Scientist: This site on an archaeal acyl carrier protein mixes oily helical surfaces with polar side chains and a loop. How can a nanobody cover it without stranding polar groups away from water?

The target is: MTLDEEFKKQTVQLIEQTLELYKSAGVSPRIGEVWDVKNIGDFLCGFFVGEMVGSALSAFQVYHHREPTADEHMEIVNLVENYSKLIQEFFAKFN

The starting nanobody is: QVQLVESGGGLAKPGGSLRLSCVATGTISGFLIVGWYRQAPGKDRELVAEIIRRFFVKYADSVKGRFTISRDDAKNAVYLQMSDLKSEDTAVYYCNIVRPRNVFNLRDTDAYWGQGTRVTVSS

This is the structural model for those sequences.
């Protein structure tokens, strides 16, 4: 099965809106209190990717009233990864 | 429905400290933004500090280095630690929570405000 085109469009919109929310923000000192990381930018990038995939999976359940198949899950991951350059460039400023 | 109760305001001297608290009914785990705004007499309401989701914060330039926003999920509370207070910090401080109604559209939100707590800084 392939993902619905509207679902893909909404997932991309979520990525863009979330990055826009963070655009002028600083990093909370809370991150260092919970996590011992050497590269904050890389950590936030990975956390953001996980957050976008998780949000899309949650929305899939609401949208389709079922769990995604393994193929649909992979399509969601690939959709987020198609933005890897944009996402990595955004979080590089915290390195 | 989320209701917010602020506390901790009062009178302080310049250079002093206050800690504002905001306790919410219900959980704040689904929030997009939690924060503090203030309104001085004769001025527009302005952002003081906010937490965006988990790891991002914004501060007004006028409070950077002096104020710290934090949250305690176990207590459903948001805090504003105010240090090195100045007369220009005199205002009514409002707690604000923004929650998404739609996981895909972050502009589709509900906003909740407290009634405010007064902070007066005078010599």
């Amino acid at each position: 099965m392939t993902l619905d085109e509207e679902f893909k469009k909404q997932t991309v919109q979520l990525i863009e809106q979330t990055l826009e929310l963070y655009k002028s923000a600083g990093v909370s000192p809370r991150i260092g209190e919970v996590w011992d990381v050497k590269n904050i930018g890389d950590f936030l990038c990975g956390f953001f990717v996980g957050e976008m995939v998780g949000s899309a999976l949650s929305a899939f359940q609401v949208y389709h009233h079922r769990e995604p198949t393994a193929d649909e899950h992979m399509e969601i991951v690939n959709l987020v990864e198609n933005y890897s350059k944009l996402i990595q460039e955004f979080f590089a400023k915290f390195n | 429905q989320v209701q917010l109760v602020e506390s901790g305001g009062g009178l302080a001297k310049p250079g002093g400290s206050l800690r504002l608290s905001c306790v919410a009914t219900g959980t704040i785990s689904g929030f997009l933004i939690v924060g503090w705004y203030r309104q001085a007499p004769g001025k527009d309401r302005e952002l003081v500090a906010e937490i965006i989701r988990r790891f991002f914060v914004k501060y007004a330039d006028s409070v950077k280095g002096r104020f710290t926003i934090s949250r305690d999920d176990a207590k459903n509370a948001v805090y504003l630690q105010m240090s090195d207070l100045k007369s220009e910090d005199t205002a009514v401080y409002y707690c604000n929570i923004v929650r998404p109604r739609n996981v895909f559209n972050l502009r589709d939100t509900d906003a909740y405000w407290g009634q405010g707590t007064r902070v007066t800084v005078s010599s």

Colleague: We can compare each candidate with the incumbent, the best design so far. All structures and outcomes here are computed predictions, and none is measured in a laboratory.

Scientist: The first candidate changes the binder's isoleucine 33 to lysine in CDR1 and arginine 54 to alanine in CDR2. What happens?

Colleague: Ile33 has no steady contact, and Arg54 rests against target Phe47. The pair is favored by the calculation and becomes the incumbent. Lys33 only grazes target Leu21, and Ala54 target Phe47, so the contacts don't explain the gain.

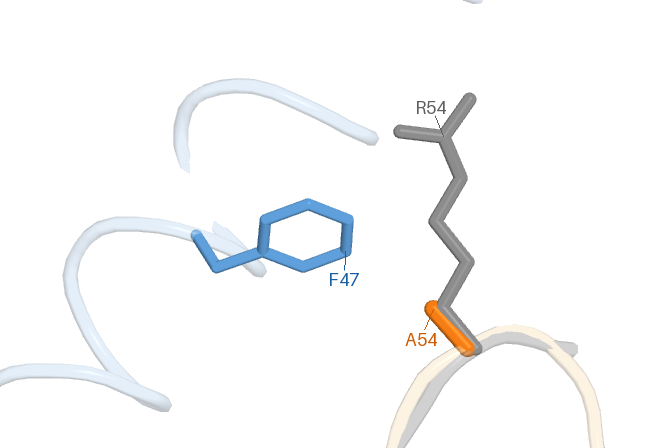
Arginine 54 to alanine beside target Phe47, with the old side chain gray, the new orange and the target blue. Only one of the repeated predictions is pictured each time, with dashes for its possible hydrogen bonds; a bond that most other predictions lack is treated as absent in the text.

Scientist: What about phenylalanine 104 to threonine and asparagine 105 to histidine, in CDR3?

Colleague: Phe104 nestles among target Phe7, Gln10, Thr11, Leu14, Ala59 and Tyr63, while Asn105 hydrogen-bonds to target Gln17. Predicted affinity decreases sharply, and no reliable pose emerges. Threonine is probably too small for that patch, though histidine may contribute.

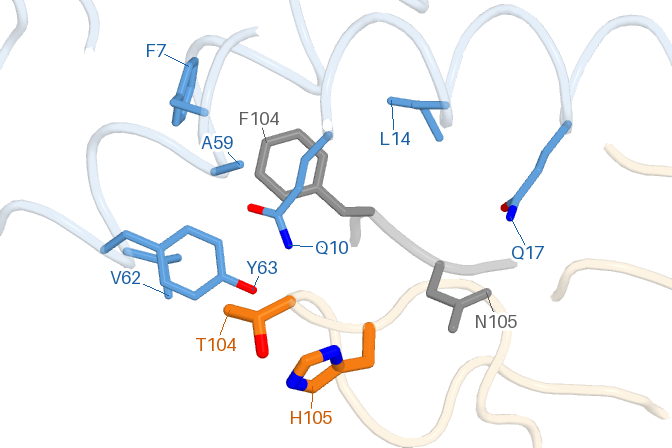
Phenylalanine 104 to threonine and asparagine 105 to histidine, overlaid on the incumbent's pose near target Phe7 and Gln17.

Scientist: And leucine 32 to alanine in CDR1, with asparagine 102 to threonine in CDR3?

Colleague: Leu32 leans on target Leu21, and Asn102 brushes target Tyr63. This is predicted to be very damaging, leaving the binder's placement uncertain. Shortening Leu32 may remove a useful hydrophobic contact.

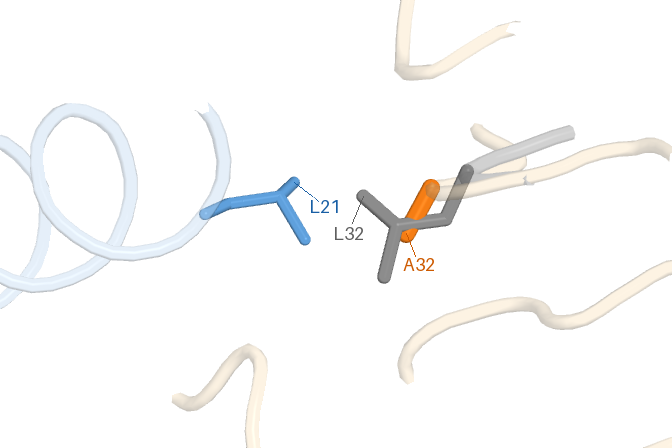
Leucine 32 to alanine beside target Leu21.

Scientist: How about phenylalanine 56 to tryptophan in CDR2 and arginine 107 to lysine in CDR3?

Colleague: Phe56 sits among target Tyr22, Ala25, Leu44 and Phe94, and Arg107 skims target Gln17. The candidate is expected to be a stronger binder, and both changes carry forward. Trp56 keeps those partners and adds target Val27 and Phe91, while Lys107 remains marginal. The larger ring plausibly fills this hydrophobic pocket better.

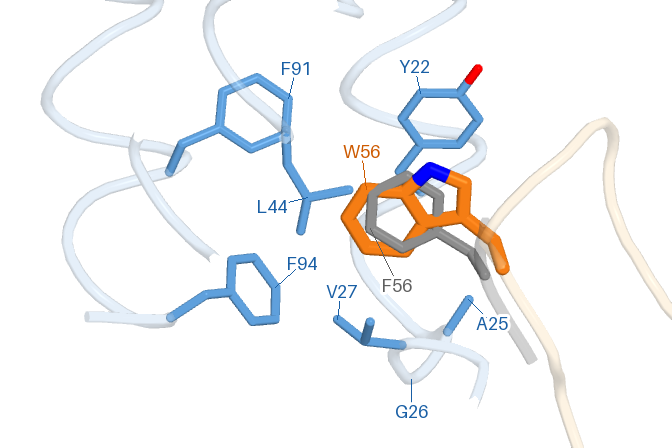
Phenylalanine 56 to tryptophan among target Tyr22, Val27, Phe91 and Phe94.

Scientist: Suppose we revert lysine 33 to isoleucine and tryptophan 56 to phenylalanine?

Colleague: Lys33 grazes target Leu21, and Trp56 occupies that pocket. The calculation disfavors this, so the incumbent stays. Ile33 makes equally little contact, while Phe56 loses target Val27, again suggesting that ring size helps.

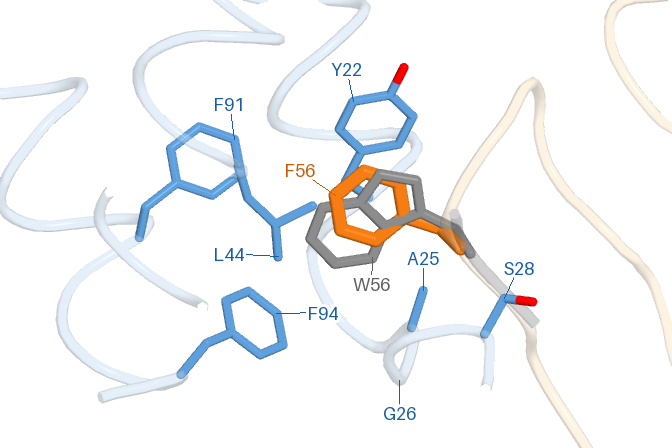
Tryptophan 56 to phenylalanine among target Tyr22, Leu44 and Phe94.

Scientist: What of valine 57 to isoleucine in CDR2 and leucine 106 to phenylalanine in CDR3?

Colleague: Val57 makes a backbone-to-backbone hydrogen bond with target Gly26 and touches target Ser28. Leu106 lies along target Leu14, Gln17 and Thr18, its backbone bonding to Gln17. A weaker binder is expected. Those contacts persist and Phe106 adds target Leu21, but binder Phe55 loses target Phe43, and binder Val103 loses target Ser55. Extra bulk may shift the fit elsewhere.

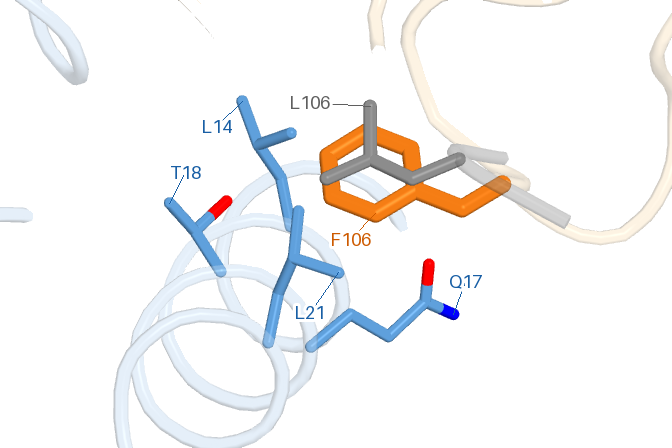
Leucine 106 to phenylalanine along target Leu14, Gln17, Thr18 and Leu21.

Scientist: And leucine 32 to glutamate, with arginine 53 to lysine in CDR2?

Colleague: Leu32 meets target Leu21, while Arg53 lightly touches target Thr18, Tyr22, Glu51 and Met52. The pair is strongly disfavored by the calculation, with no dependable pose. A carboxylate probably suits a leucine neighbor poorly, although the lysine's effect isn't separable.

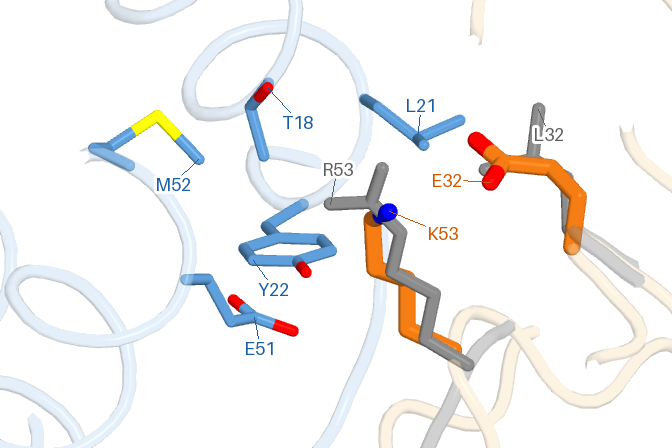
Leucine 32 to glutamate and arginine 53 to lysine, overlaid on the incumbent's pose near target Leu21 and Glu51.

Scientist: What about phenylalanine 55 to tyrosine and tryptophan 56 to aspartate?

Colleague: Phe55, in CDR2, contacts target Ile31, Trp35, Phe43, Leu44 and Phe47 and pairs backbones with target Ser28. Trp56 fills its pocket. Predicted affinity decreases steeply, and the complex is poorly defined. Burying aspartate's charge among hydrophobic residues is a likely cost.

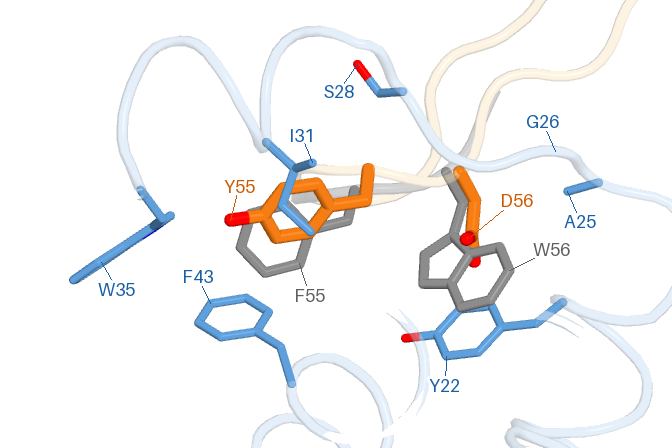
Phenylalanine 55 to tyrosine and tryptophan 56 to aspartate, overlaid on the incumbent's pose near target Tyr22 and Trp35.

Scientist: And tryptophan 56 to valine with asparagine 102 to serine?

Colleague: Trp56 spans the pocket from target Tyr22 to Phe94, and Asn102 brushes target Tyr63. This is expected to be a much weaker binder. Val56 retains only target Tyr22, and Ser102 has no steady partner. Hydrophobicity without size seems insufficient at 56.

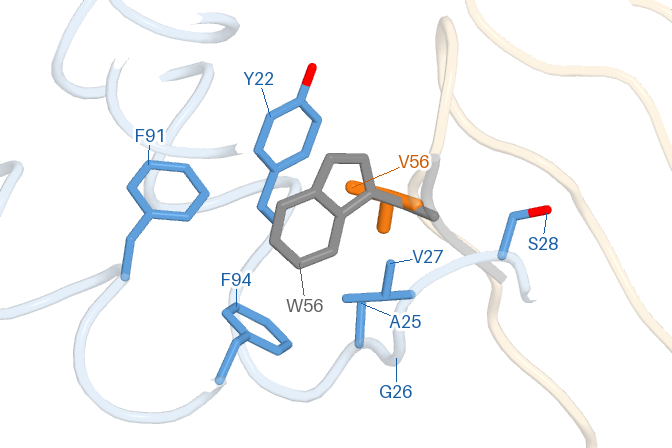
Tryptophan 56 to valine near target Tyr22, Phe91 and Phe94.

Scientist: How do leucine 32 to isoleucine and arginine 53 to serine fare?

Colleague: Leu32 rests on target Leu21, and Arg53 has only glancing contacts, including target Tyr22 and Glu51. The calculation strongly disfavors the pair. Ser53 hydrogen-bonds to both of those, but Ile32 loses Leu21. Leucine's shape may matter, and new hydrogen bonds need not repay the cost of displacing water.

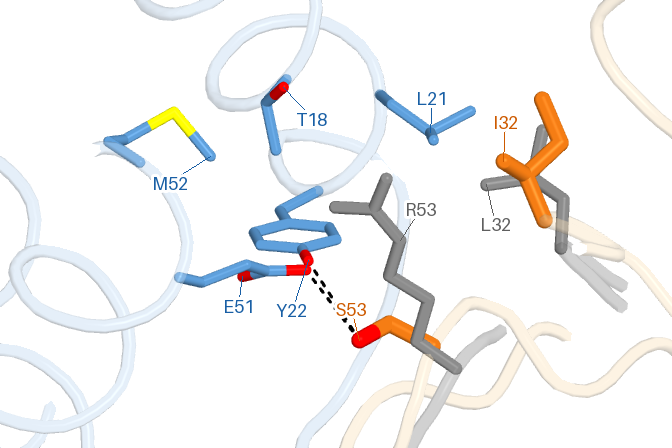
Leucine 32 to isoleucine and arginine 53 to serine near target Leu21, Tyr22 and Glu51.

Scientist: What about valine 57 to tyrosine and asparagine 102 to proline?

Colleague: Val57 lies against the target's loop at Gly26 and Ser28, and Asn102 skims target Tyr63. The changes are predicted to be severely damaging, with no trustworthy pose. Tyrosine might crowd the loop, or proline might distort CDR3.

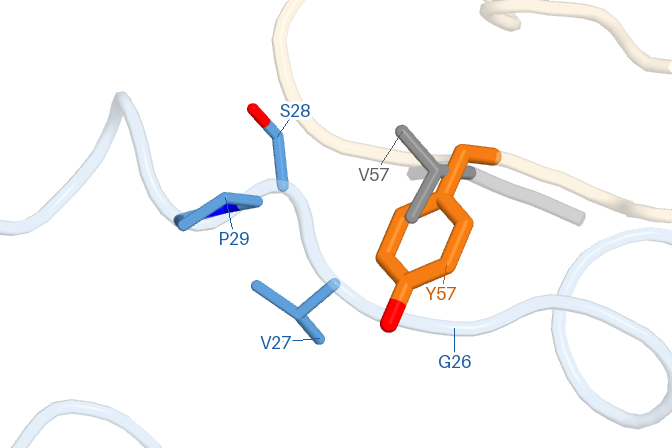
Valine 57 to tyrosine beside target Gly26 and Ser28.

Scientist: And leucine 32 to methionine with alanine 54 to valine?

Colleague: In this incumbent, Leu32 and Ala54 sit against target Leu21 and Phe47 respectively. The pair is predicted to be tolerated, about level with the incumbent, which stays. Both contacts survive, perhaps because flexible methionine can mimic leucine and valine is still small and nonpolar.

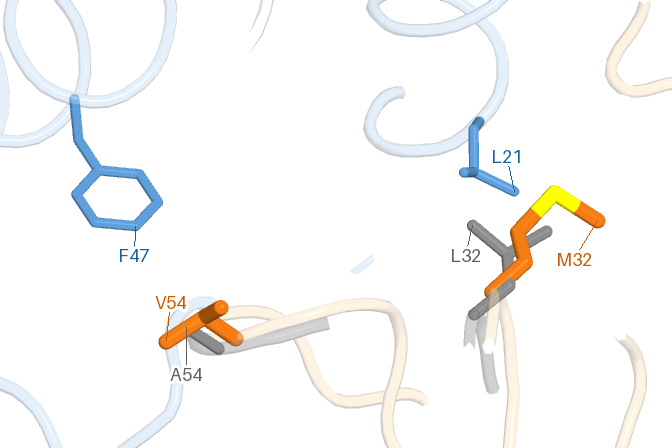
Leucine 32 to methionine and alanine 54 to valine beside target Leu21 and Phe47.

Scientist: What of phenylalanine 104 to leucine and leucine 106 to alanine?

Colleague: Together the old residues cover the target helix from Phe7 to Thr18, with Phe104 also reaching target Ala59 and Tyr63. Predicted affinity decreases greatly, and no convincing pose appears. Both replacements are hydrophobic, so lost volume or shape is the likely cause.

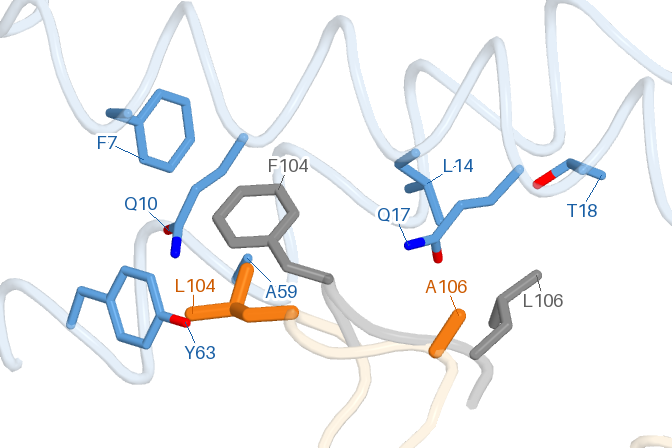
Phenylalanine 104 to leucine and leucine 106 to alanine, overlaid on the incumbent's pose near target Phe7, Leu14 and Thr18.

Scientist: And valine 57 to asparagine with asparagine 102 to tryptophan?

Colleague: Val57 pairs with target Gly26, and Asn102 grazes target Tyr63. A far weaker binder is expected, its placement unresolved. Asparagine may support an extended backbone less well than valine, or tryptophan may not fit.

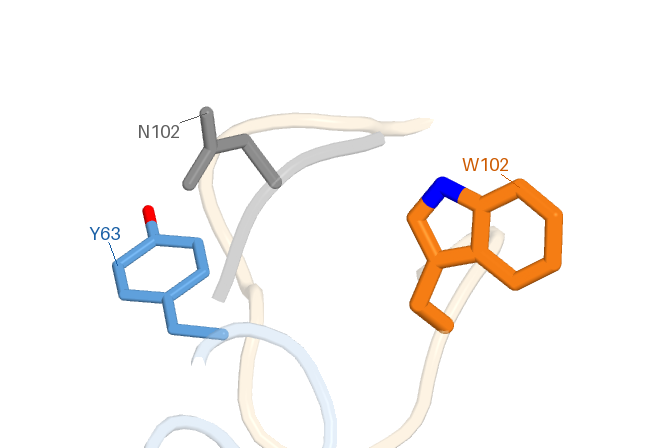
Asparagine 102 to tryptophan, overlaid on the incumbent's pose near target Tyr63.

Scientist: How about alanine 54 to serine and lysine 58 to tyrosine, in CDR2?

Colleague: Ala54 touches target Phe47, and Lys58 hydrogen-bonds to target Ser24. This is heavily disfavored by the calculation. Ser54 loses steady contact, Tyr58 merely rests on Ser24, and contacts with target Phe43, Ser55 and Tyr63 disappear elsewhere, suggesting a wider loosening.

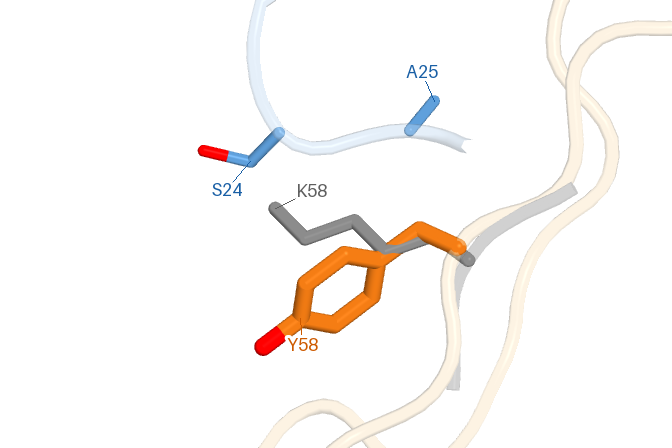
Lysine 58 to tyrosine beside target Ser24 and Ala25.

Scientist: What about phenylalanine 55 to tyrosine and asparagine 105 to aspartate?

Colleague: Phe55 sits in the hydrophobic cluster by target Trp35, and Asn105 here only brushes target Gln17. The pair is predicted to be advantageous and becomes the incumbent. Tyr55 keeps its backbone bond, hydrogen-bonds to Trp35 and contacts target Arg30, Ile31 and Phe47, giving up Phe43 and Leu44. Asp105 hydrogen-bonds to Gln17. Either new bond could help, and the earlier loss involving Tyr55 probably reflects Asp56.

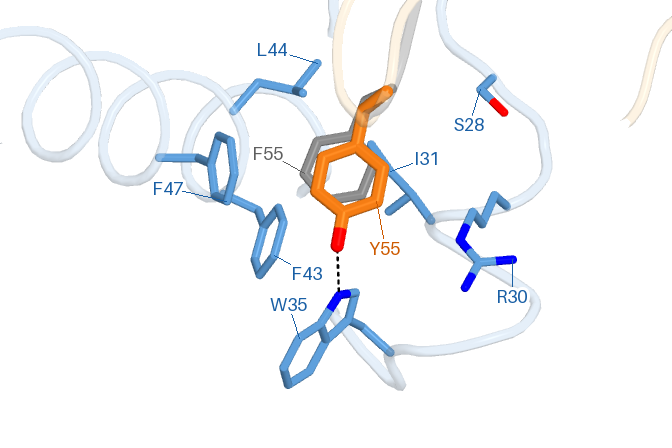
Phenylalanine 55 to tyrosine among target Arg30, Ile31, Trp35 and Phe47.

Scientist: And valine 57 to threonine with phenylalanine 104 to lysine?

Colleague: Val57 adjoins target Gly26 and Ser28, and Phe104 covers the patch around target Phe7, Leu14 and Ala59. Predicted affinity decreases drastically, without a credible pose. Charge on that largely nonpolar patch is the likelier problem, though threonine may contribute.

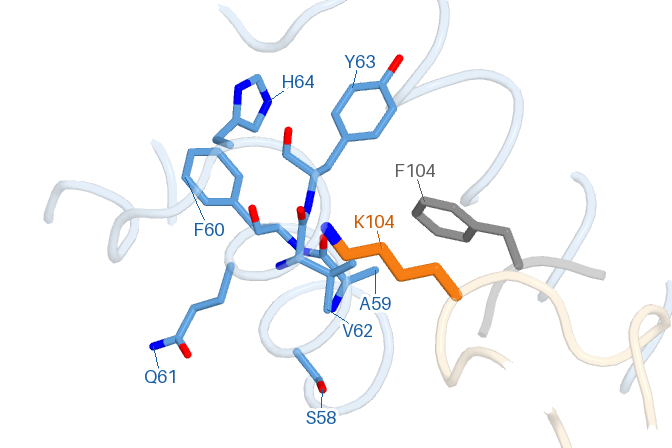
Phenylalanine 104 to lysine, overlaid on the incumbent's pose near target Ala59 and Tyr63.

Scientist: Which design comes out best?

Colleague: The one carrying Lys33, Ala54, Tyr55, Trp56, Asp105 and Lys107. It is expected to be a much stronger binder than the start, with a confidently modelled interface.

Its sequence is: QVQLVESGGGLAKPGGSLRLSCVATGTISGFLKVGWYRQAPGKDRELVAEIIRAYWVKYADSVKGRFTISRDDAKNAVYLQMSDLKSEDTAVYYCNIVRPRNVFDLKDTDAYWGQGTRVTVSS

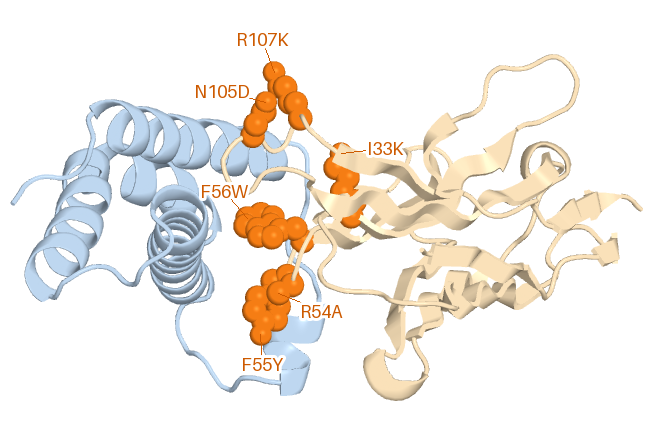
The final complex, with the target pale blue, the binder pale orange and side chains that differ from the start as orange spheres.

Scientist: So what does this target want?

Colleague: Changes come in pairs, so individual preferences are inferences. In the binder's CDR2, the predictions favor a large aromatic at 56, tyrosine at 55 bonding to target Trp35, and Val57 and Lys58 along the target's loop. In CDR3, they favor Phe104 and Leu106 on the helices, with Asp105 bonding to target Gln17. Leucine or methionine at 32 suits target Leu21, as a small nonpolar residue at 54 suits target Phe47. Binder Ile52 and Val103 add hydrophobic contacts but are never varied.

The predictions argue against shrinking or charging binder positions 32, 56 and 104, and against assuming that extra bulk or hydrogen bonds help when existing contacts are lost.